User: The target is a phage tail fiber protein from Bosea sp. Root670.

Target sequence: MANLTSYARKKLGDHLVGHAAWTMPSPVYLALFTADPGLSGSFAAEVAGGDYARVNISAALSDADPTSGLIVNSTIITFPTPSASWGVVSHVGLCDAAAAGNLLTRQPLSVARLISSGDPFMLLEGQIQFSFA

Starting antibody Fv: VH: DVQLQESGPSLVKPSQTLSLTCSVTGDSSSFRIVSWIRKFPGNRLEYMGYVADEGYTKYNPSLKSRISITRDTSKNQYYLDLNSVTTEDTATYYCANYPGKYWGQGTLVTVSA VL: DIVLTQSPATLSVTPGNSVSLSCRASQSIRGNLHWYQQKSHESPRLLIKAASTRASGIPSRFSGSGSGTDFTLSINSVETEDFGMYFCQQYFGLPYTFGGGTKLEIK

Modelled complex:
């Protein structure tokens, strides 16, 4: 099972078989969620308020491993400091825009975290992984 | 303002453990990530590793068997232990926050018989 | 390990003139490069993060550019307080590595 959303599956599938071209997303952003956004890629559970913003992670991601296809965050990812609680963050997802746009992938965090006002949220190297096998 | 200061012995004998403390003072809250960096004679800088909240660490692979970086959140202190030192470990040792806005003044540690 | 090569090793400049310092990575690090200044008998000071973003409190005469493998720190109208060592550091791959430094000195 890939962690791709329906949107990403269709875009990749159509592109791969030569039916519709898909321009690579650039830049890509990491979004935080308080519940699984699901296959549909719903933003209903995306964190809102408290100075929350998605983070451009284009430079932070590794290339895909030529054997496994694995992509990881090679650098620490730092979110804006919350000015109010962001709630219990349980999932992250890769987006094609800083706001709105499409969710491309989603995955659970290894440990859900309560993100309180004033506490920087950081993802250390290797804490986010993308697999397409 | 925030200040970091390294403390510990300035002279350590080969095969012993080098132990340093980084103390953070000032009006800032505790840092999420603190790094240790050393500067060898000849201006070569080496990143040694970091410790994050909850005690998670990442180490330079060349030091992984010998290094331990820890923290005491109640004292706002961070510790470096480097085992089995040789004269090659003679350097000025710095602690710094991530990504490096605040650095300690540095402490020279000489490893000599 | 990702090797960063800084050039020139020493750069002599008359105050008021502008300079550019080079940092080249042995492989693409995208934009994952910081620049530090270290004056004599002082700790390093963060100048530029993520190749091009000035750190807070850093004068606008400092700027950074580059991506991939080639990076430049530019100092427009060098002031006497700018003399010292400049180091680049990559944070794309572990271990993080530093360049060998460029010494900026008065001509």
């Amino acid at each position: 099972m890939a962690n791709l959303t329906s949107y990403a599956r269709k875009k990749l599938g159509d592109h791969l078989v030569g039916h519709a071209a898909w321009t690579m997303p650039s830049p890509v952003y990491l979004a935080l969620f308080t519940a699984d956004p699901g296959l549909s890629g719903s933003f209903a559970a995306e964190v809102a308020g408290g100075d929350y913003a998605r983070v451009n992670i284009s430079a932070a991601l590794s290339d895909a491993d030529p054997t496994s296809g694995l992509i990881v965050n090679s650098t620490i990812i730092t979110f804006p400091t919350p000015s109010a609680s962001w709630g219990v963050v349980s999932h992250v997802g890769l987006c094609d825009a800083a706001a709105a746009g499409n969710l491309l992938t989603r995955q659970p965090l290894s440990v859900a975290r309560l993100i309180s006002s004033g506490d920087p949220f950081m993802l250390l190297e290797g804490q986010i992984q993308f697999s397409f096998a | 303002d925030v200040q970091l200061q390294e403390s510990g012995p300035s002279l350590v004998k080969p095969s012993q453990t080098l132990s340093l403390t980084c103390s953070v003072t000032g009006d800032s809250s505790s840092f999420r990530i603190v790094s240790w960096i050393r500067k060898f004679p000849g201006n070569r800088l080496e990143y040694m590793g970091y410790v994050a909240d909850e005690g998670y660490t990442k180490y330079n692979p060349s030091l992984k068997s010998r290094i331990s970086i820890t923290r005491d959140t109640s004292k706002n202190q961070y510790y470096l232990d480097l085992n089995s030192v040789t004269t090659e470990d003679t350097a000025t040792y710095y602690c710094a926050n991530y990504p490096g806005k605040y650095w300690g003044q540095g402490t020279l540690v000489t490893v000599s018989a | 390990d990702i090797v960063l090569t800084q050039s020139p090793a020493t750069l002599s400049v008359t105050p008021g003139n502008s300079v550019s310092l080079s940092c080249r990575a042995s492989q693409s690090i995208r934009g994952n490069l910081h620049w530090y200044q270290q004056k004599s008998h002082e700790s390093p000071r963060l100048l530029i993060k993520a190749a091009s973003t000035r750190a807070s409190g850093i004068p606008s005469r400092f700027s950074g550019s580059g991506s991939g493998t080639d990076f430049t720190l530019s100092i427009n109208s060098v002031e006497t307080e700018d003399f010292g060592m400049y180091f680049c550091q990559q944070y794309f791959g572990l271990p993080y590595t530093f360049g060998g430094g460029t010494k900026l000195e008065i001509k």

Reply: The structures and binding outcomes here are model predictions, so experiments might show something different.

User: Numbering each chain sequentially, what happens with VL tyrosine 91 to glutamine and VL tyrosine 96 to phenylalanine?

Reply: This design is much less likely to bind, by the model, and has no reliable pose. Originally, Tyr91 rests against target Thr75 and Tyr96 hydrogen-bonds to target Glu125. Glutamine lacks the ring and phenylalanine the hydroxyl, so either could be responsible.

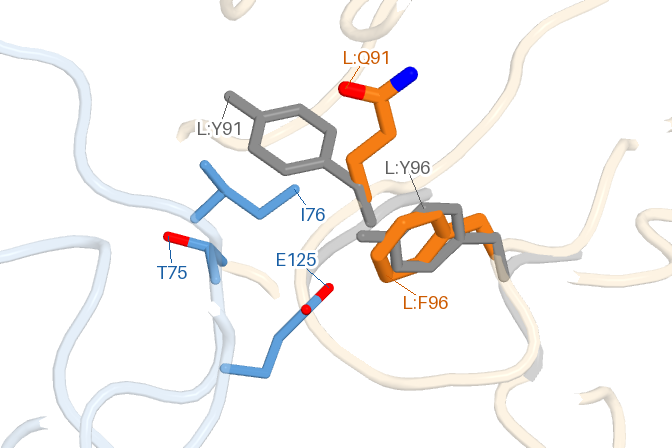
VL tyrosine 91 to glutamine and tyrosine 96 to phenylalanine, overlaid on the earlier pose near target Thr75 and Glu125, with old side chains gray, new ones orange and target residues blue. Dashes in these pictures mark polar contacts in a single prediction; the text goes by what most predictions agree on, which may be fewer bonds.

User: And VL arginine 30 to lysine with VL glycine 31 to threonine?

Reply: The model finds binding more likely, making this the incumbent. Lys30 keeps arginine's salt bridge to target Asp63 and hydrogen bond to the Leu61 backbone, but loses the bond to Ser58. Thr31, like glycine, only grazes target Ala59. Elsewhere, VL Leu94 meets target Glu125 and VH Arg32 is no longer close to the like-charged target Arg113, which may help.

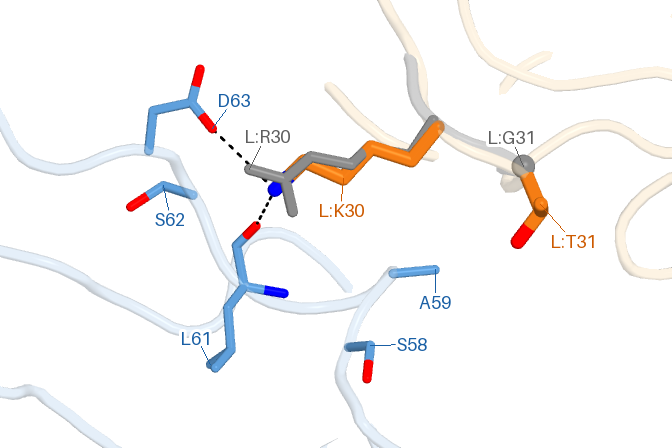
VL arginine 30 to lysine and glycine 31 to threonine, beside target Ser58, Ala59, Leu61 and Asp63.

User: What about VL phenylalanine 92 to threonine?

Reply: It is more likely to bind, by the model, and becomes the incumbent. The ring lay against target Leu61 and Ser74, whereas threonine just brushes Ser74 and Thr75. The contacts don't explain the gain.

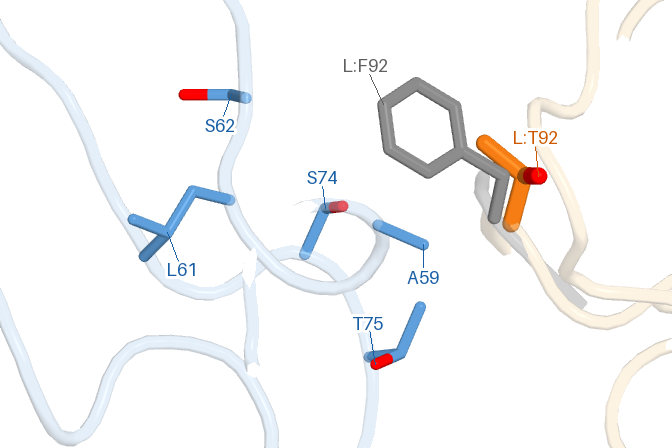
VL phenylalanine 92 to threonine, near target Leu61, Ser74 and Thr75.

User: And VL threonine 92 to arginine?

Reply: The predicted likelihood of binding is about unchanged, so the incumbent stays. Arginine reaches the target backbone at Ala59 and Leu61, but VL Lys30 loses its Leu61 hydrogen bond and VL Asn32 its packing against Ala59. The exchanges may cancel.

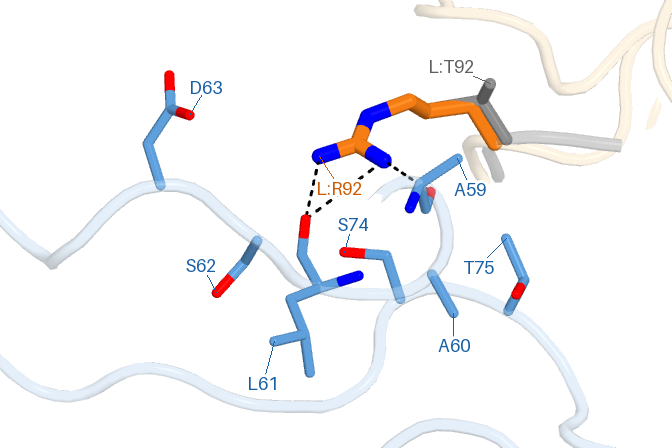
VL threonine 92 to arginine, beside target Ala59 and Leu61.

User: How about VL asparagine 32 to isoleucine with VL threonine 92 to leucine?

Reply: Binding becomes far less likely, by the model, which cannot place the antibody confidently. Asn32 hydrogen-bonds to the backbone of target Ala59, something isoleucine's side chain cannot do. That is a plausible cost, though Leu92 may contribute.

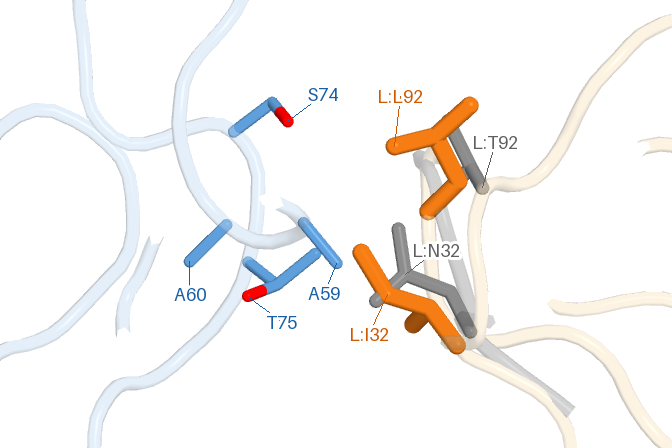
VL asparagine 32 to isoleucine and threonine 92 to leucine, overlaid on the earlier pose near target Ala59 and Thr75.

User: VH lysine 58 to tyrosine with VL tyrosine 91 to serine?

Reply: The model rates this much less likely to bind, with an uncertain pose. Serine is probably too small to replace Tyr91 against target Thr75, while the VH substitution removes a positive charge near target Glu125.

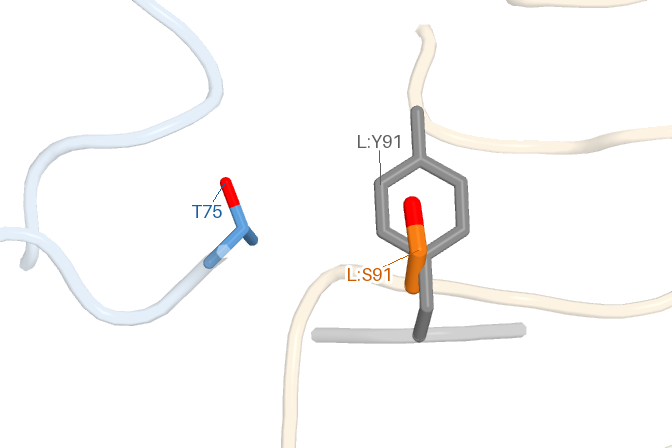
VL tyrosine 91 to serine, overlaid on the earlier pose beside target Thr75.

User: What of VH arginine 32 to lysine, VH glutamate 54 to aspartate and VL threonine 92 to arginine?

Reply: Together they make binding far less likely, by the model, and no dependable pose emerges. Arg32 forms a salt bridge with target Asp119 and lies against Met122, while Glu54 hardly reaches target Leu124. Arg92 alone is neutral, so suspicion falls on the VH pair.

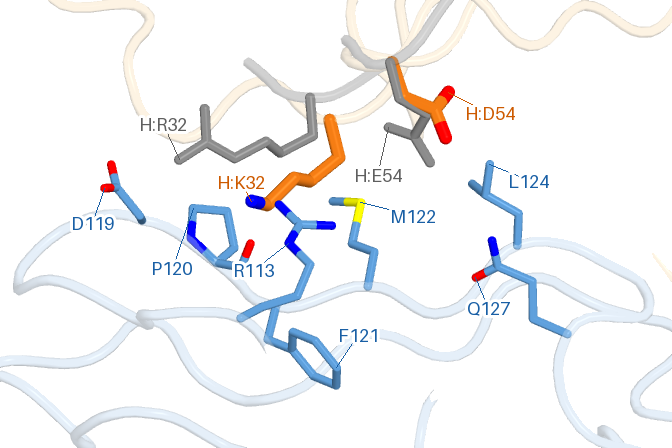
VH arginine 32 to lysine and glutamate 54 to aspartate, overlaid on the earlier pose near target Asp119, Met122 and Leu124.

User: And VH serine 29 to glutamate with VL tyrosine 96 to phenylalanine?

Reply: The modelled chance of binding drops sharply, leaving the pose unresolved. Glutamate could repel target Asp119, which Ser29 skims, and phenylalanine again lacks the hydroxyl that bonds to target Glu125.

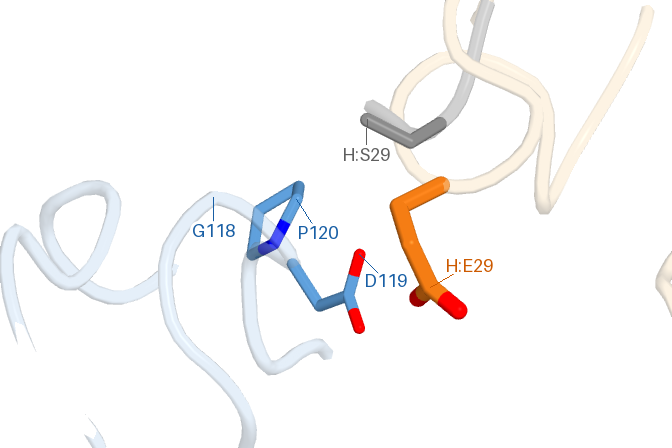
VH serine 29 to glutamate, overlaid on the earlier pose near target Gly118 and Asp119.

User: VH tyrosine 50 to phenylalanine with VL glycine 93 to leucine?

Reply: This pair is much less likely to bind, by the model, and gives no trustworthy pose. Tyr50 contacts target Ile76 and hydrogen-bonds to Glu125; phenylalanine cannot supply that bond. Leucine might also crowd target Ser74, which Gly93 only grazes.

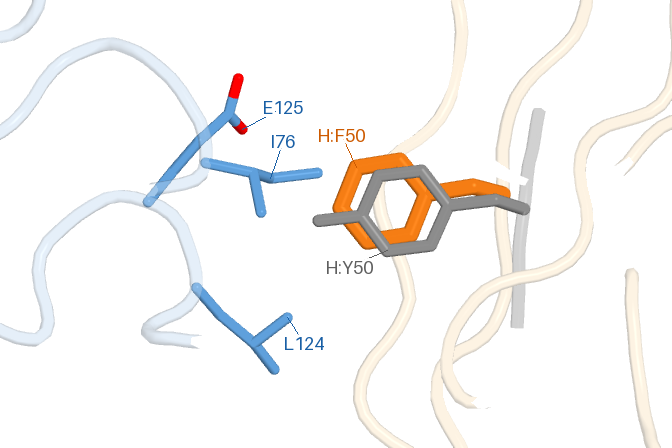
VH tyrosine 50 to phenylalanine, beside target Ile76, Leu124 and Glu125.

User: What about VH serine 29 to arginine with VL asparagine 32 to phenylalanine?

Reply: The model judges binding far less likely. Arg29 gains a salt bridge to target Asp119, and Phe32 lies against target Ala59, Ala60 and Thr75. But asparagine's backbone hydrogen bond disappears, the pose shifts, and VH Tyr50 leaves target Ile76. New contacts apparently fail to offset the disruption.

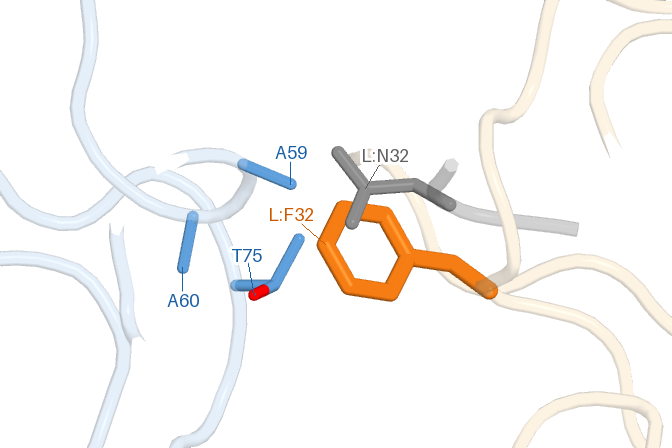
VL asparagine 32 to phenylalanine, beside target Ala59, Ala60 and Thr75.

User: And VH tyrosine 56 to isoleucine, VH lysine 58 to arginine and VL threonine 92 to arginine?

Reply: This design is more likely to bind, by the model, and takes over as incumbent. Ile56 preserves the hydrophobic contact with target Leu124. Where lysine scarcely reached target Glu125, Arg58 makes a salt bridge and a backbone hydrogen bond. Arg92 repeats its earlier exchange of contacts. The Glu125 pairing is a plausible source of the gain, though Arg58 is not tested alone.

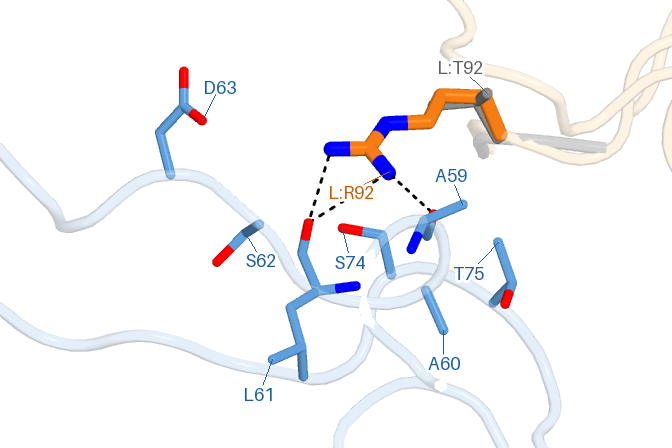
VL threonine 92 to arginine, near target Ala59, Leu61 and Ser74.

User: VH arginine 32 to lysine with VL arginine 92 to lysine?

Reply: By the model, that is less likely to bind. Lys32 keeps the salt bridge to target Asp119, but loses the hydrogen bond to the Pro120 backbone and sits near Arg113. Lys92 loses the bonds to target Ala59 and Leu61, although VL Lys30 regains Leu61. Arginine's broader hydrogen-bonding head may matter at either site.

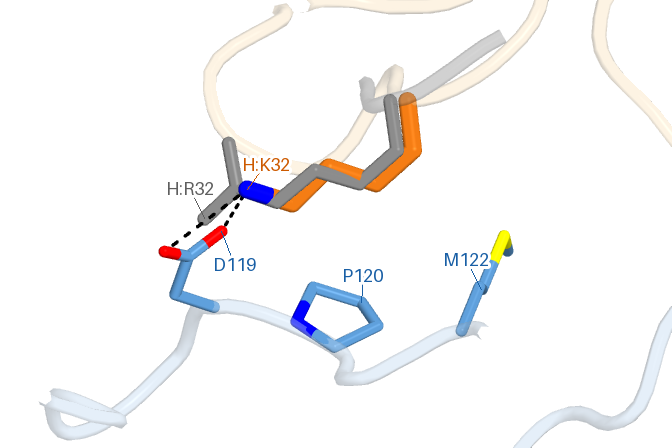
VH arginine 32 to lysine, beside target Asp119, Pro120 and Met122.

User: How about VH tyrosine 50 to phenylalanine, VH tyrosine 98 to isoleucine and VL leucine 94 to tryptophan?

Reply: Binding is much less likely, by the model, with no convincing pose. The substitutions remove Tyr50's hydroxyl from target Glu125, take Tyr98's ring off target Ile76, and add bulk where Leu94 brushes Glu125. Any could hurt.

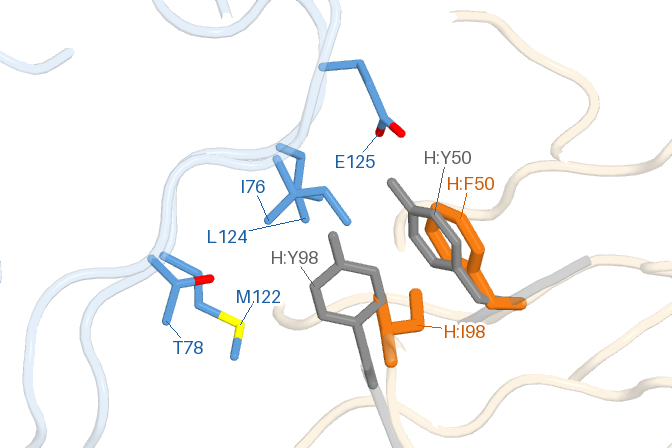
VH tyrosine 50 to phenylalanine and tyrosine 98 to isoleucine, overlaid on the earlier pose near target Ile76 and Glu125.

User: And VH serine 29 to histidine with VL leucine 94 to asparagine?

Reply: The model makes this more likely to bind, so it is the new incumbent. His29 hydrogen-bonds to target Asp119, which serine hardly touched, while Asn94 has no steady target contact. VH Arg58 trades its backbone bond for packing against target Glu125, and VL Arg92 settles against target Ser74. Histidine's bond may help, but the credit cannot be separated.

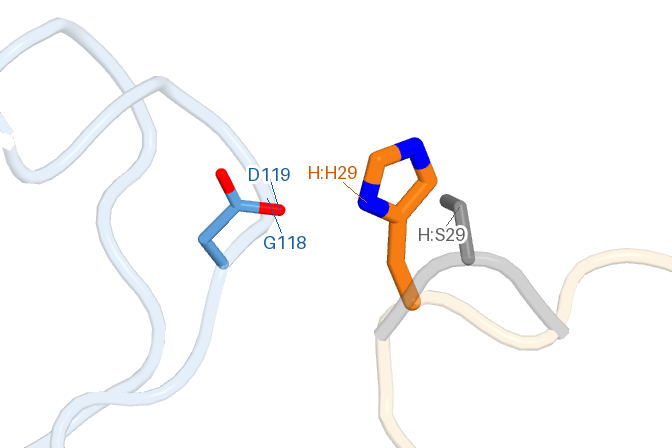
VH serine 29 to histidine, near target Gly118 and Asp119.

User: VH histidine 29 to arginine with VL tyrosine 91 to aspartate?

Reply: The predicted chance of binding falls steeply. Arg29 forms a salt bridge with target Asp119, but Asp91 scarcely reaches target Thr75. VH Arg32 also leaves target Pro120, and VH Ile33 loses target Ile76. The missing ring is a suspect, though both Arg29 designs fare poorly.

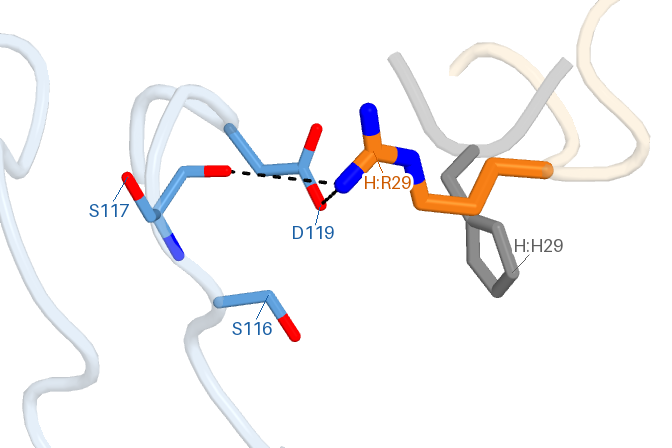
VH histidine 29 to arginine, with the old binder overlaid on the new pose near target Ser117 and Asp119.

User: What about VL tyrosine 96 to aspartate?

Reply: It is far less likely to bind, by the model. The hydrogen bond to target Glu125 disappears, Asp96 finds no steady partner, and the pose shifts. Aspartate is short and may repel Glu125; like phenylalanine, it lacks tyrosine's hydroxyl.

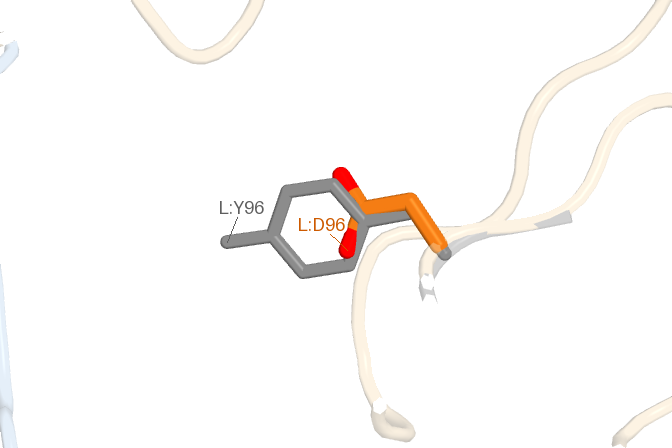
VL tyrosine 96 to aspartate, with the old binder overlaid on the new pose and no target residue close enough to draw.

User: And VL tyrosine 91 to arginine?

Reply: This substitution alone makes binding much less likely, by the model, and leaves the pose in doubt. A flexible, charged side chain apparently cannot replace the ring against target Thr75, consistent with the glutamine, serine and aspartate designs.

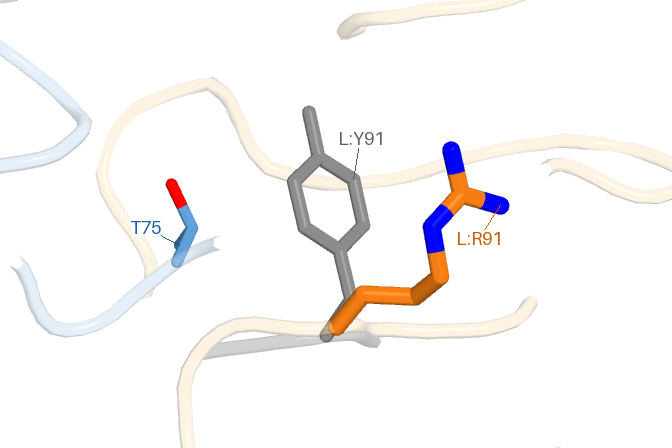
VL tyrosine 91 to arginine, overlaid on the earlier pose beside target Thr75.

User: Which design comes out best overall?

Reply: The incumbent carrying VH His29, Ile56 and Arg58 with VL Lys30, Thr31, Arg92 and Asn94. By the model, it is far more likely to bind than the start, and its interface is confidently placed.

Final sequence: VH: DVQLQESGPSLVKPSQTLSLTCSVTGDSHSFRIVSWIRKFPGNRLEYMGYVADEGITRYNPSLKSRISITRDTSKNQYYLDLNSVTTEDTATYYCANYPGKYWGQGTLVTVSA VL: DIVLTQSPATLSVTPGNSVSLSCRASQSIKTNLHWYQQKSHESPRLLIKAASTRASGIPSRFSGSGSGTDFTLSINSVETEDFGMYFCQQYRGNPYTFGGGTKLEIK

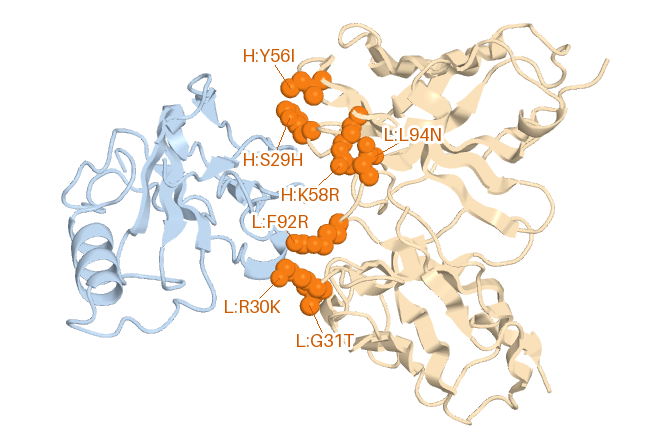
The final complex, with the target pale blue, the binder pale orange and side chains differing from the start as orange spheres.

User: What does this target want from a binder?

Reply: The predictions favor hydrophobic cover over target Ile76, Met122 and Leu124, supplied by VH Ile33, Tyr50, Ala52, Ile56 and Tyr98, plus VL Tyr91's ring against target Thr75.

Around that, they favor hydrogen-bond donors. Target Glu125 takes the hydroxyls of VH Tyr50 and VL Tyr96 and the charge of VH Arg58. Target Asp119 pairs with VH His29, and the Pro120 backbone with VH Arg32. The target backbone around Ala59 and Leu61 suits VL Asn32 and Arg92, although threonine does about as well at 92.

The clearest things to avoid are arginine at VL 91 and aspartate at VL 96. Evidence from combined substitutions also argues against other replacements of the Glu125-bonding tyrosines or VL Tyr91, hydrophobic residues at VL 32, lysine at VH 32, and glutamate or arginine at VH 29.